Interviewer: What chemical problem does this site on YafP, a putative N-acetyltransferase from Lactobacillus brevis KB290, pose for a binder?

Designer: It is a mostly helical surface where alanines, leucines and a proline lie among glutamines, a threonine and an aspartate. A binder has to cover the nonpolar parts while accommodating the polar groups beside them. All structures and effects on binding here come from computation, not experiment.

Interviewer: The target sequence is: MRLKTYEAKDLFDAYQLFRETVQKVNSHDYSPAQITAWLGPDTPAVQAKWQATLLDHQTYTAWQDDELVGFADMTSTGYLDRLYVSADHQGEGIGRELVTALEQAIPVSQYETAASITARPFFMAQGYQVIKQNTVVRDSVAMANFSMVKKANK

The starting minibinder, 92 residues long, is: SNFDLDELPDNPEELLDFLEVLEDMIENGDGSGDSLGLSKEEFKKKLIVAATVLRLIYEAMKNASDEEKEKYKKELQDYIDENKDFLEKLAQ

The predicted pose of the binder on its target:
Amino acid sequence: MRLKTYEAKDLFDAYQLFRETVQKVNSHDYSPAQITAWLGPDTPAVQAKWQATLLDHQTYTAWQDDELVGFADMTSTGYLDRLYVSADHQGEGIGRELVTALEQAIPVSQYETAASITARPFFMAQGYQVIKQNTVVRDSVAMANFSMVKKANK
Amino acid sequence: SNFDLDELPDNPEELLDFLEVLEDMIENGDGSGDSLGLSKEEFKKKLIVAATVLRLIYEAMKNASDEEKEKYKKELQDYIDENKDFLEKLAQ
């Protein structure tokens, strides 16, 4: 497994990995209606927003040979915006490597994220603590996530 | 370039030609955002995003039914209107 900095040509692979992971992994913790609302439509406008933010944020891609197996991004303020690991490569330490690399690249006093039900135990293992449970509404569908923070060790 | 941005939603051959110019600019590192108040890196990023949008819409329209094509034409027109100053500079 090898980490690379995100490149504009990676958009299709990253966006498809996001959609496949939500459908296959997050579906264990969310209803079909919630998964549909989370994914939203696959349109050029949506993918363009992804391209813009993935290029603007610190974004790492994880590869096994020529296969994209994960990616994650973090804003310059230390907000971890996205983390997705291939459904076929869960439990292999890919998420830990991505989060570690992001935190090393963005040295701030406190890291923050909004974790899904699925991701909450993972972020707790990385040293994040839940500070608030949220209800997020998309397309009139409510779903839970968790505001979590990690104080940097310095 | 002498592209008419108002014609792009209805003219897929001209859209493809414009897109190929943008993609060539990205590959060659051509163009400048100075007249738009953009740094070199900001200009390159906006150029990449513009090429991304136009390529995705072009490919979606190419395989679309007549009804779906009208939806994508509207999306393209909305994008062009929202980014008109930037795109007009590139279309010259």

How do they meet?

Designer: Through the binder's third helix. Its Lys45 lies against target Leu55 and forms a salt bridge with target Asp56. Binder Ile48 touches target Gln51 and Leu55, and binder Thr52 hydrogen bonds to that glutamine. Binder Val49 and Val53 rest on target Ala52 and Ala48, respectively. Binder Leu56 and Ile57 meet target Pro44, with the leucine also reaching target Gln47. Each mutant is compared with the parent sequence, meaning the best design so far.

Interviewer: Does K44M increase binding, decrease it or leave it unchanged?

Designer: Predicted binding is essentially unchanged. Binder position 44 is in the third helix, but neither lysine nor methionine makes steady contact with the target there. The parent sequence stays.

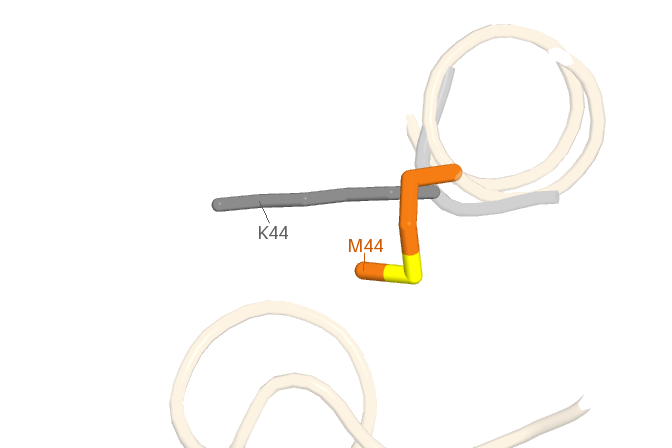
K44M, with no target residue near enough to draw; close-ups show the old side chain in gray, the new in orange and target residues in blue. Throughout, dashed lines are the polar contacts of just the one model drawn; the description keeps to bonds found in a majority of the models.

Interviewer: Give me a call on V53N: keep, cut or indifferent?

Designer: Cut; predicted binding is far worse. Binder Val53 covers the methyl group of target Ala48, and with asparagine the binder has no reliable placement. An amide needs hydrogen-bond partners that a methyl cannot supply, so this spot probably prefers a nonpolar side chain.

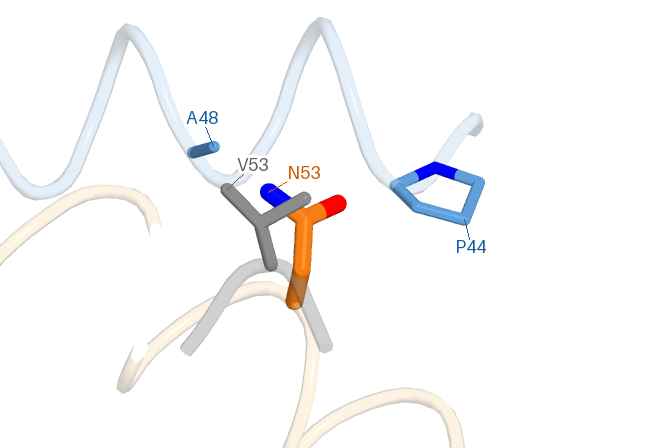
V53N beside target Pro44 and Ala48.

Interviewer: Does I48L+T52N improve on the parent sequence?

Designer: No, predicted binding falls sharply. Binder Ile48 and Thr52 both contact target Gln51 in the parent, whereas the mutant cannot be docked with confidence. Both substitutions remove branching next to the backbone, and asparagine may not reproduce the threonine's hydrogen bond, but I cannot separate their effects.

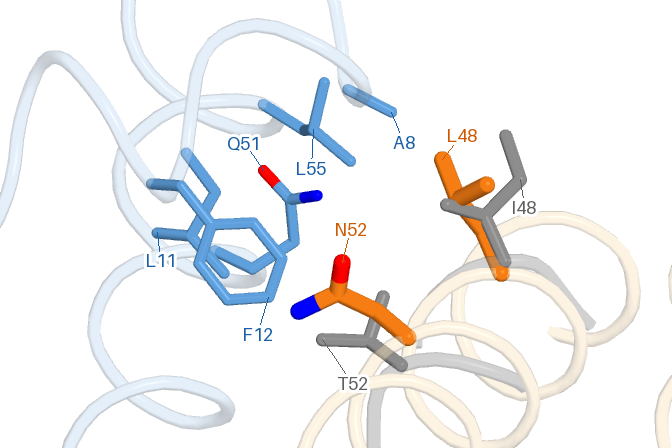
I48L+T52N with target Ala8, Leu11, Phe12, Gln51 and Leu55.

Interviewer: How would you classify D30T+V53F?

Designer: As a large predicted increase, and it becomes the parent sequence. Where binder Val53 reaches only target Ala48, Phe53 spreads over target Pro44, Ala45 and Ala48. Binder Val49 now touches target Ala48 too, and Tyr72 and Glu75, in the binder's fourth helix, reach target Pro44. The salt bridge from binder Lys45 is lost.

A flat ring suits a patch of proline and alanines, whose small side chains let it approach closely. Binder position 30, in a loop, has no steady target contact before or after. That makes phenylalanine the likelier cause, though the substitutions are not tested separately.

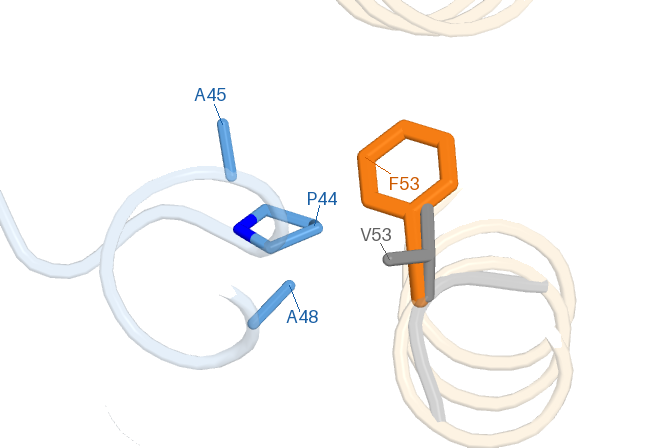
V53F with target Pro44, Ala45 and Ala48.

Interviewer: What is your call on F43Y?

Designer: Indifferent; modelled binding is flat. The substitution adds a hydroxyl in the binder's third helix, but neither ring engages the target steadily. The binder retains Phe43.

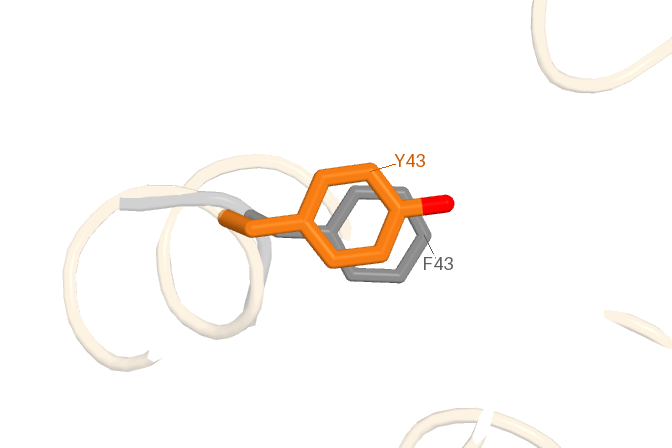
F43Y, with no target residue close enough to draw.

Interviewer: Is F53L+E75R better than the parent sequence?

Designer: No, it is predicted to be much worse, with no dependable binding arrangement. In the parent, binder Phe53 covers the proline and alanine patch, while binder Glu75 touches target Pro44 and Ala45 and hydrogen bonds to the Ala45 backbone. Leucine lacks the broad ring, and arginine cannot accept a hydrogen bond as glutamate can. Either substitution, or both, could be responsible.

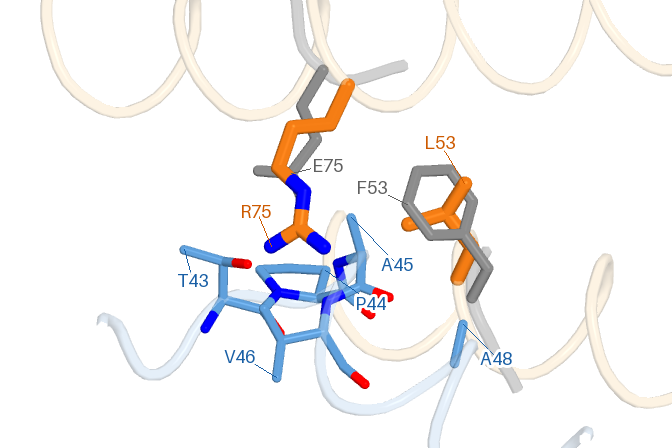
F53L+E75R laid onto the earlier design's pose, with target Thr43, Pro44, Ala45, Val46 and Ala48.

Interviewer: Does I48A raise or lower binding, or neither?

Designer: Neither, by the prediction, so the parent stands. Binder Ile48 lies against target Gln51 and Leu55, while alanine only grazes target Ala8 and Leu55. Binder Glu75 also loses touch with target Pro44. The isoleucine's bulk appears dispensable in this parent, despite its place in the interface.

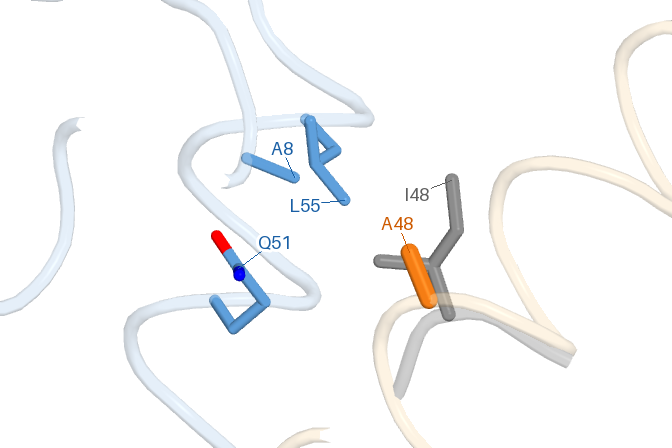
I48A with target Ala8, Gln51 and Leu55.

Interviewer: Keep or cut K45E, or are you indifferent?

Designer: Indifferent; expected binding is about the same. Binder Glu45 touches target Leu55 as the lysine does, but puts a negative charge near target Asp56. Binder Tyr72 and Glu75 slip off target Pro44. Water may screen the repulsion at this end of the site. Lys45 stays.

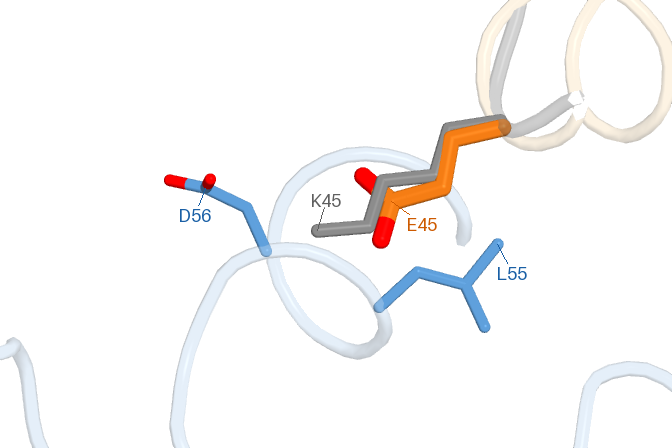
K45E beside target Leu55 and Asp56.

Interviewer: Does K45R+E75A bind better than the parent sequence?

Designer: No, computed binding is on a par, and neither substitution is adopted. Binder Arg45 retains the contact with target Leu55 and adds a salt bridge to target Asp56. Binder Ala75 gives up the glutamate's contacts, including its hydrogen bond, and binder Tyr72 leaves target Pro44. A gain and a loss might cancel, or both might be small.

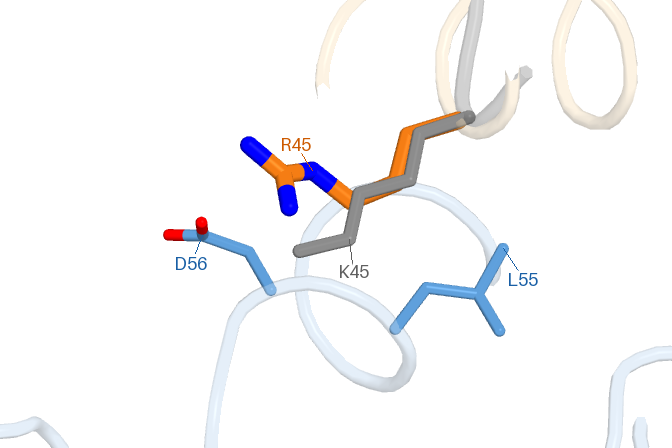
K45R beside target Leu55 and Asp56.

Interviewer: How do you classify V49E+Y72V?

Designer: Unchanged in the prediction, so the parent remains. Binder Val49 touches target Ala48, Gln51 and Ala52; glutamate keeps Ala48 and forms a salt bridge with target Lys49. Binder Val72 loses the tyrosine's contact with target Pro44.

Other contacts rearrange as well. Binder Lys45 regains its salt bridge, but binder Thr52 loses its hydrogen bond, Phe53 leaves target Ala48, and Leu56 leaves target Gln47. The new charge pairs may simply offset those losses.

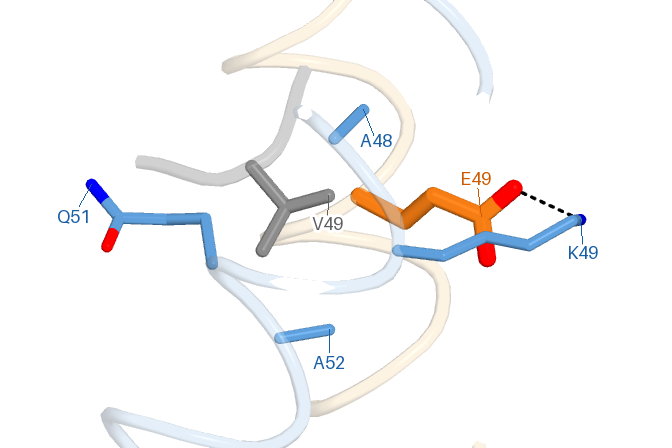
V49E with target Ala48, Lys49, Gln51 and Ala52.

Interviewer: Your call on L56F?

Designer: Cut; predicted binding worsens. Binder Phe56 meets target Pro44 and Gln47 just as leucine does, and binder Ile48 gains target Ala8. However, binder Glu75 no longer rests against target Pro44 and Ala45. I infer that the larger ring disturbs the fit nearby.

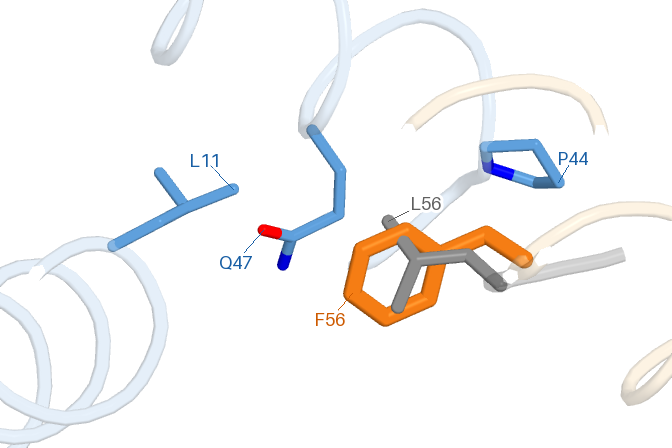
L56F with target Leu11, Pro44 and Gln47.

Interviewer: And does L56G improve on the parent sequence?

Designer: No, modelled binding is level, and the leucine stays. Binder Gly56 only brushes target Pro44 and has no side chain to reach target Gln47. Binder Ile48 picks up target Ala8, while binder Glu75 loses target Pro44. This position seems to tolerate lost bulk better than added bulk.

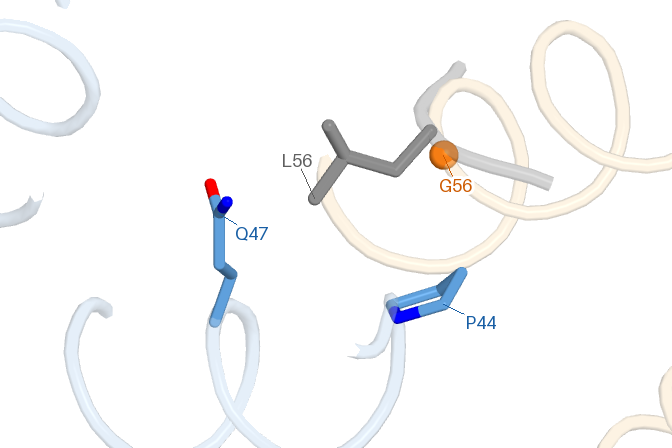
L56G with target Pro44 and Gln47.

Interviewer: Is binding increased, decreased or unchanged with E75F?

Designer: Decreased, as predicted here, so it is dropped. Binder Phe75 touches target Thr43 and Pro44, but loses both the contact and the backbone hydrogen bond with target Ala45. The alanine-containing mutant also lacks that bond and holds level, albeit with K45R alongside, so an awkward fit of the ring may be part of the cost.

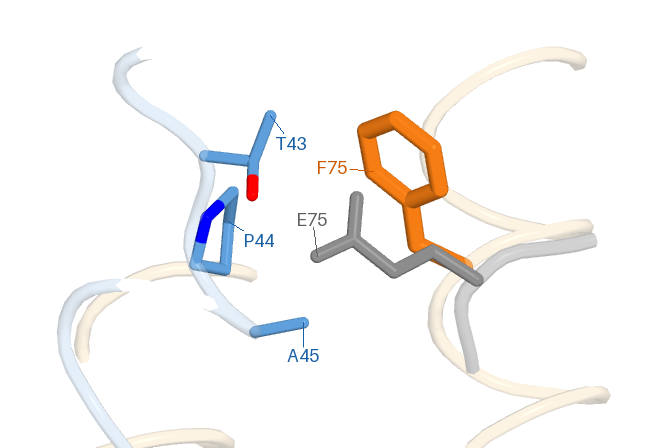
E75F with target Thr43, Pro44 and Ala45.

Interviewer: What is the call on L16K?

Designer: Keep; predicted binding improves, and this is the new parent sequence. Position 16 is in the binder's second helix, where neither leucine nor lysine has steady contact with the target. The contacts do not explain the gain.

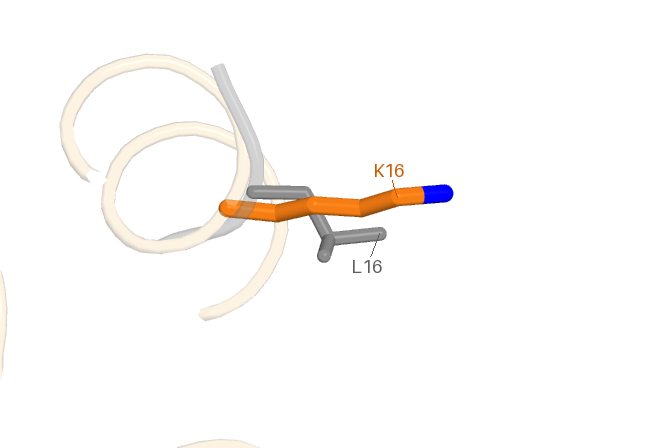
L16K, with no target residue close enough to draw.

Interviewer: Does P9K improve on that parent?

Designer: No, expected binding is comparable. This lysine, in the binder's first helix, makes no lasting target contact, and neither does the proline it replaces. Adding positive charge is apparently not enough in itself, and binder Pro9 stays.

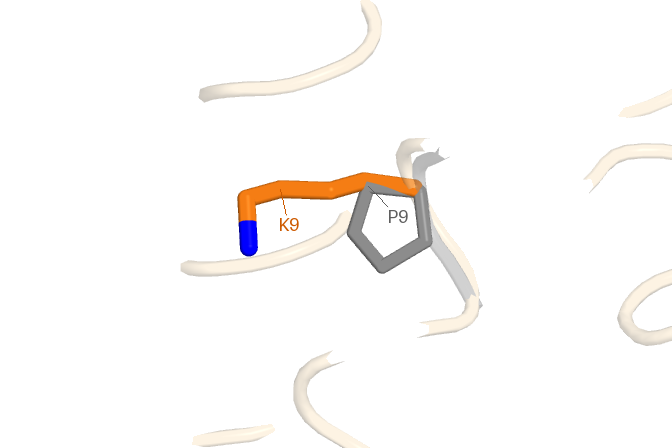
P9K, with no target residue close enough to draw.

Interviewer: How would you classify I48T+F53W?

Designer: As a large predicted decrease. Binder Thr48 keeps target Leu55 but loses target Gln51. Binder Trp53 touches only target Ala48, giving up the phenylalanine's hold on target Pro44 and Ala45. Binder Val49 leaves target Ala48, and binder Glu75 loses target Ala45, hydrogen bond included. Since the binder tolerates alanine at 48, I suspect tryptophan is too large to seat well, although this pair cannot prove it.

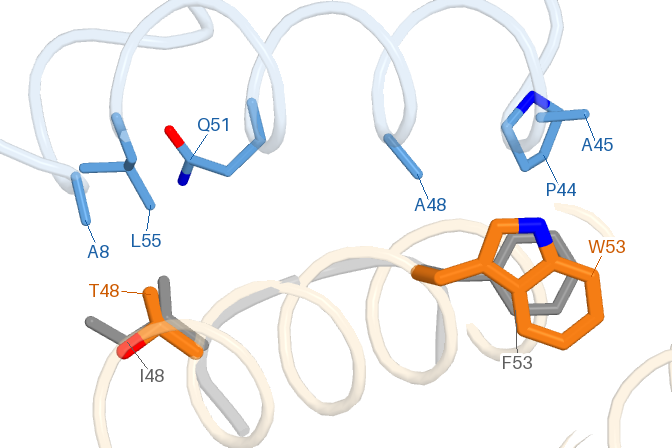
I48T+F53W with target Ala8, Pro44, Ala45, Ala48, Gln51 and Leu55.

Interviewer: Keep, cut or indifferent on V49D+I57P?

Designer: Cut; computed binding is far worse. Binder Asp49 only skims target Ala48, losing the valine's other contacts, and binder Pro57 loses the isoleucine's contact with target Pro44. The binder shifts: its Glu23 and Glu27 reach target Lys9 and Ala8, while its Thr52 leaves target Gln51 and its Ile48 trades target Leu55 for Ala48. Proline lacks the backbone hydrogen a helix needs, and aspartate also favors helices poorly, so the binding helix may be distorted. The blame cannot be divided between them.

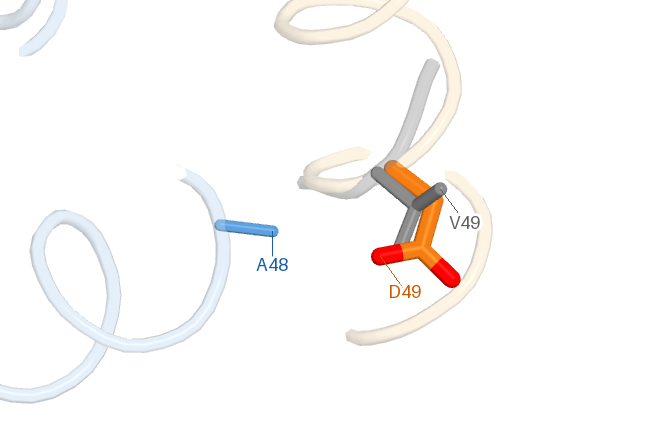
V49D near target Ala48, with the old binder laid onto the new pose.

Interviewer: With Lys16 in the binder, does L56F improve on the parent sequence?

Designer: No, predicted binding declines again. Binder Phe56 adds target Asp42 and Thr43 to the leucine's partners, Pro44 and Gln47. Binder Ile48 gains target Ala8, and binder Thr52 gains target Gln47. Yet binder Glu75 loses its contact and hydrogen bond with target Ala45. Broader contact evidently need not mean a better fit.

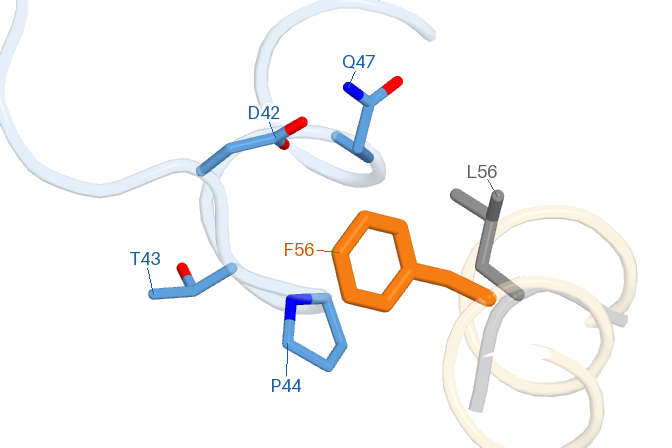
L56F with target Asp42, Thr43, Pro44 and Gln47.

Interviewer: Which design is best overall?

Designer: The one carrying L16K+D30T+V53F. It has a confidently modelled interface and is predicted to bind far better than the start.

Its sequence is: SNFDLDELPDNPEELKDFLEVLEDMIENGTGSGDSLGLSKEEFKKKLIVAATFLRLIYEAMKNASDEEKEKYKKELQDYIDENKDFLEKLAQ

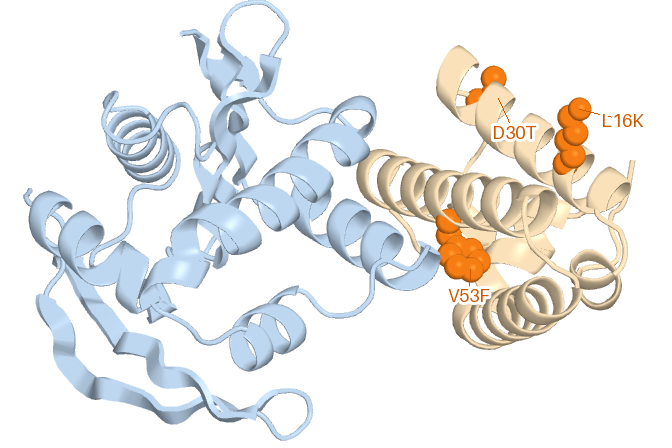
The final complex, with the target in pale blue, the binder in pale orange and side chains that differ from the start as orange spheres.

Interviewer: What does this target want from a binder?

Designer: The predictions favor an intact helix presenting phenylalanine at binder position 53 to target Pro44, Ala45 and Ala48. Nonpolar binder residues Val49, Leu56 and Ile57 surround it. Binder Thr52 hydrogen bonds to target Gln51, and binder Glu75 to the target Ala45 backbone, though mutants lacking either bond can hold level. Binder Lys45 and Ile48 meet target Leu55, the lysine also bonding to its backbone, but charge at 45 and bulk at 48 appear to matter little. Binder Lys16 is favored for reasons the contacts leave open.

The predictions disfavor asparagine at binder position 53 and phenylalanine at 56 or 75. On the less direct evidence of paired substitutions, they also warn against leucine or tryptophan at 53, I48L+T52N and V49D+I57P. They favor a close fit over the proline and alanine patch more than added bulk or extra salt bridges.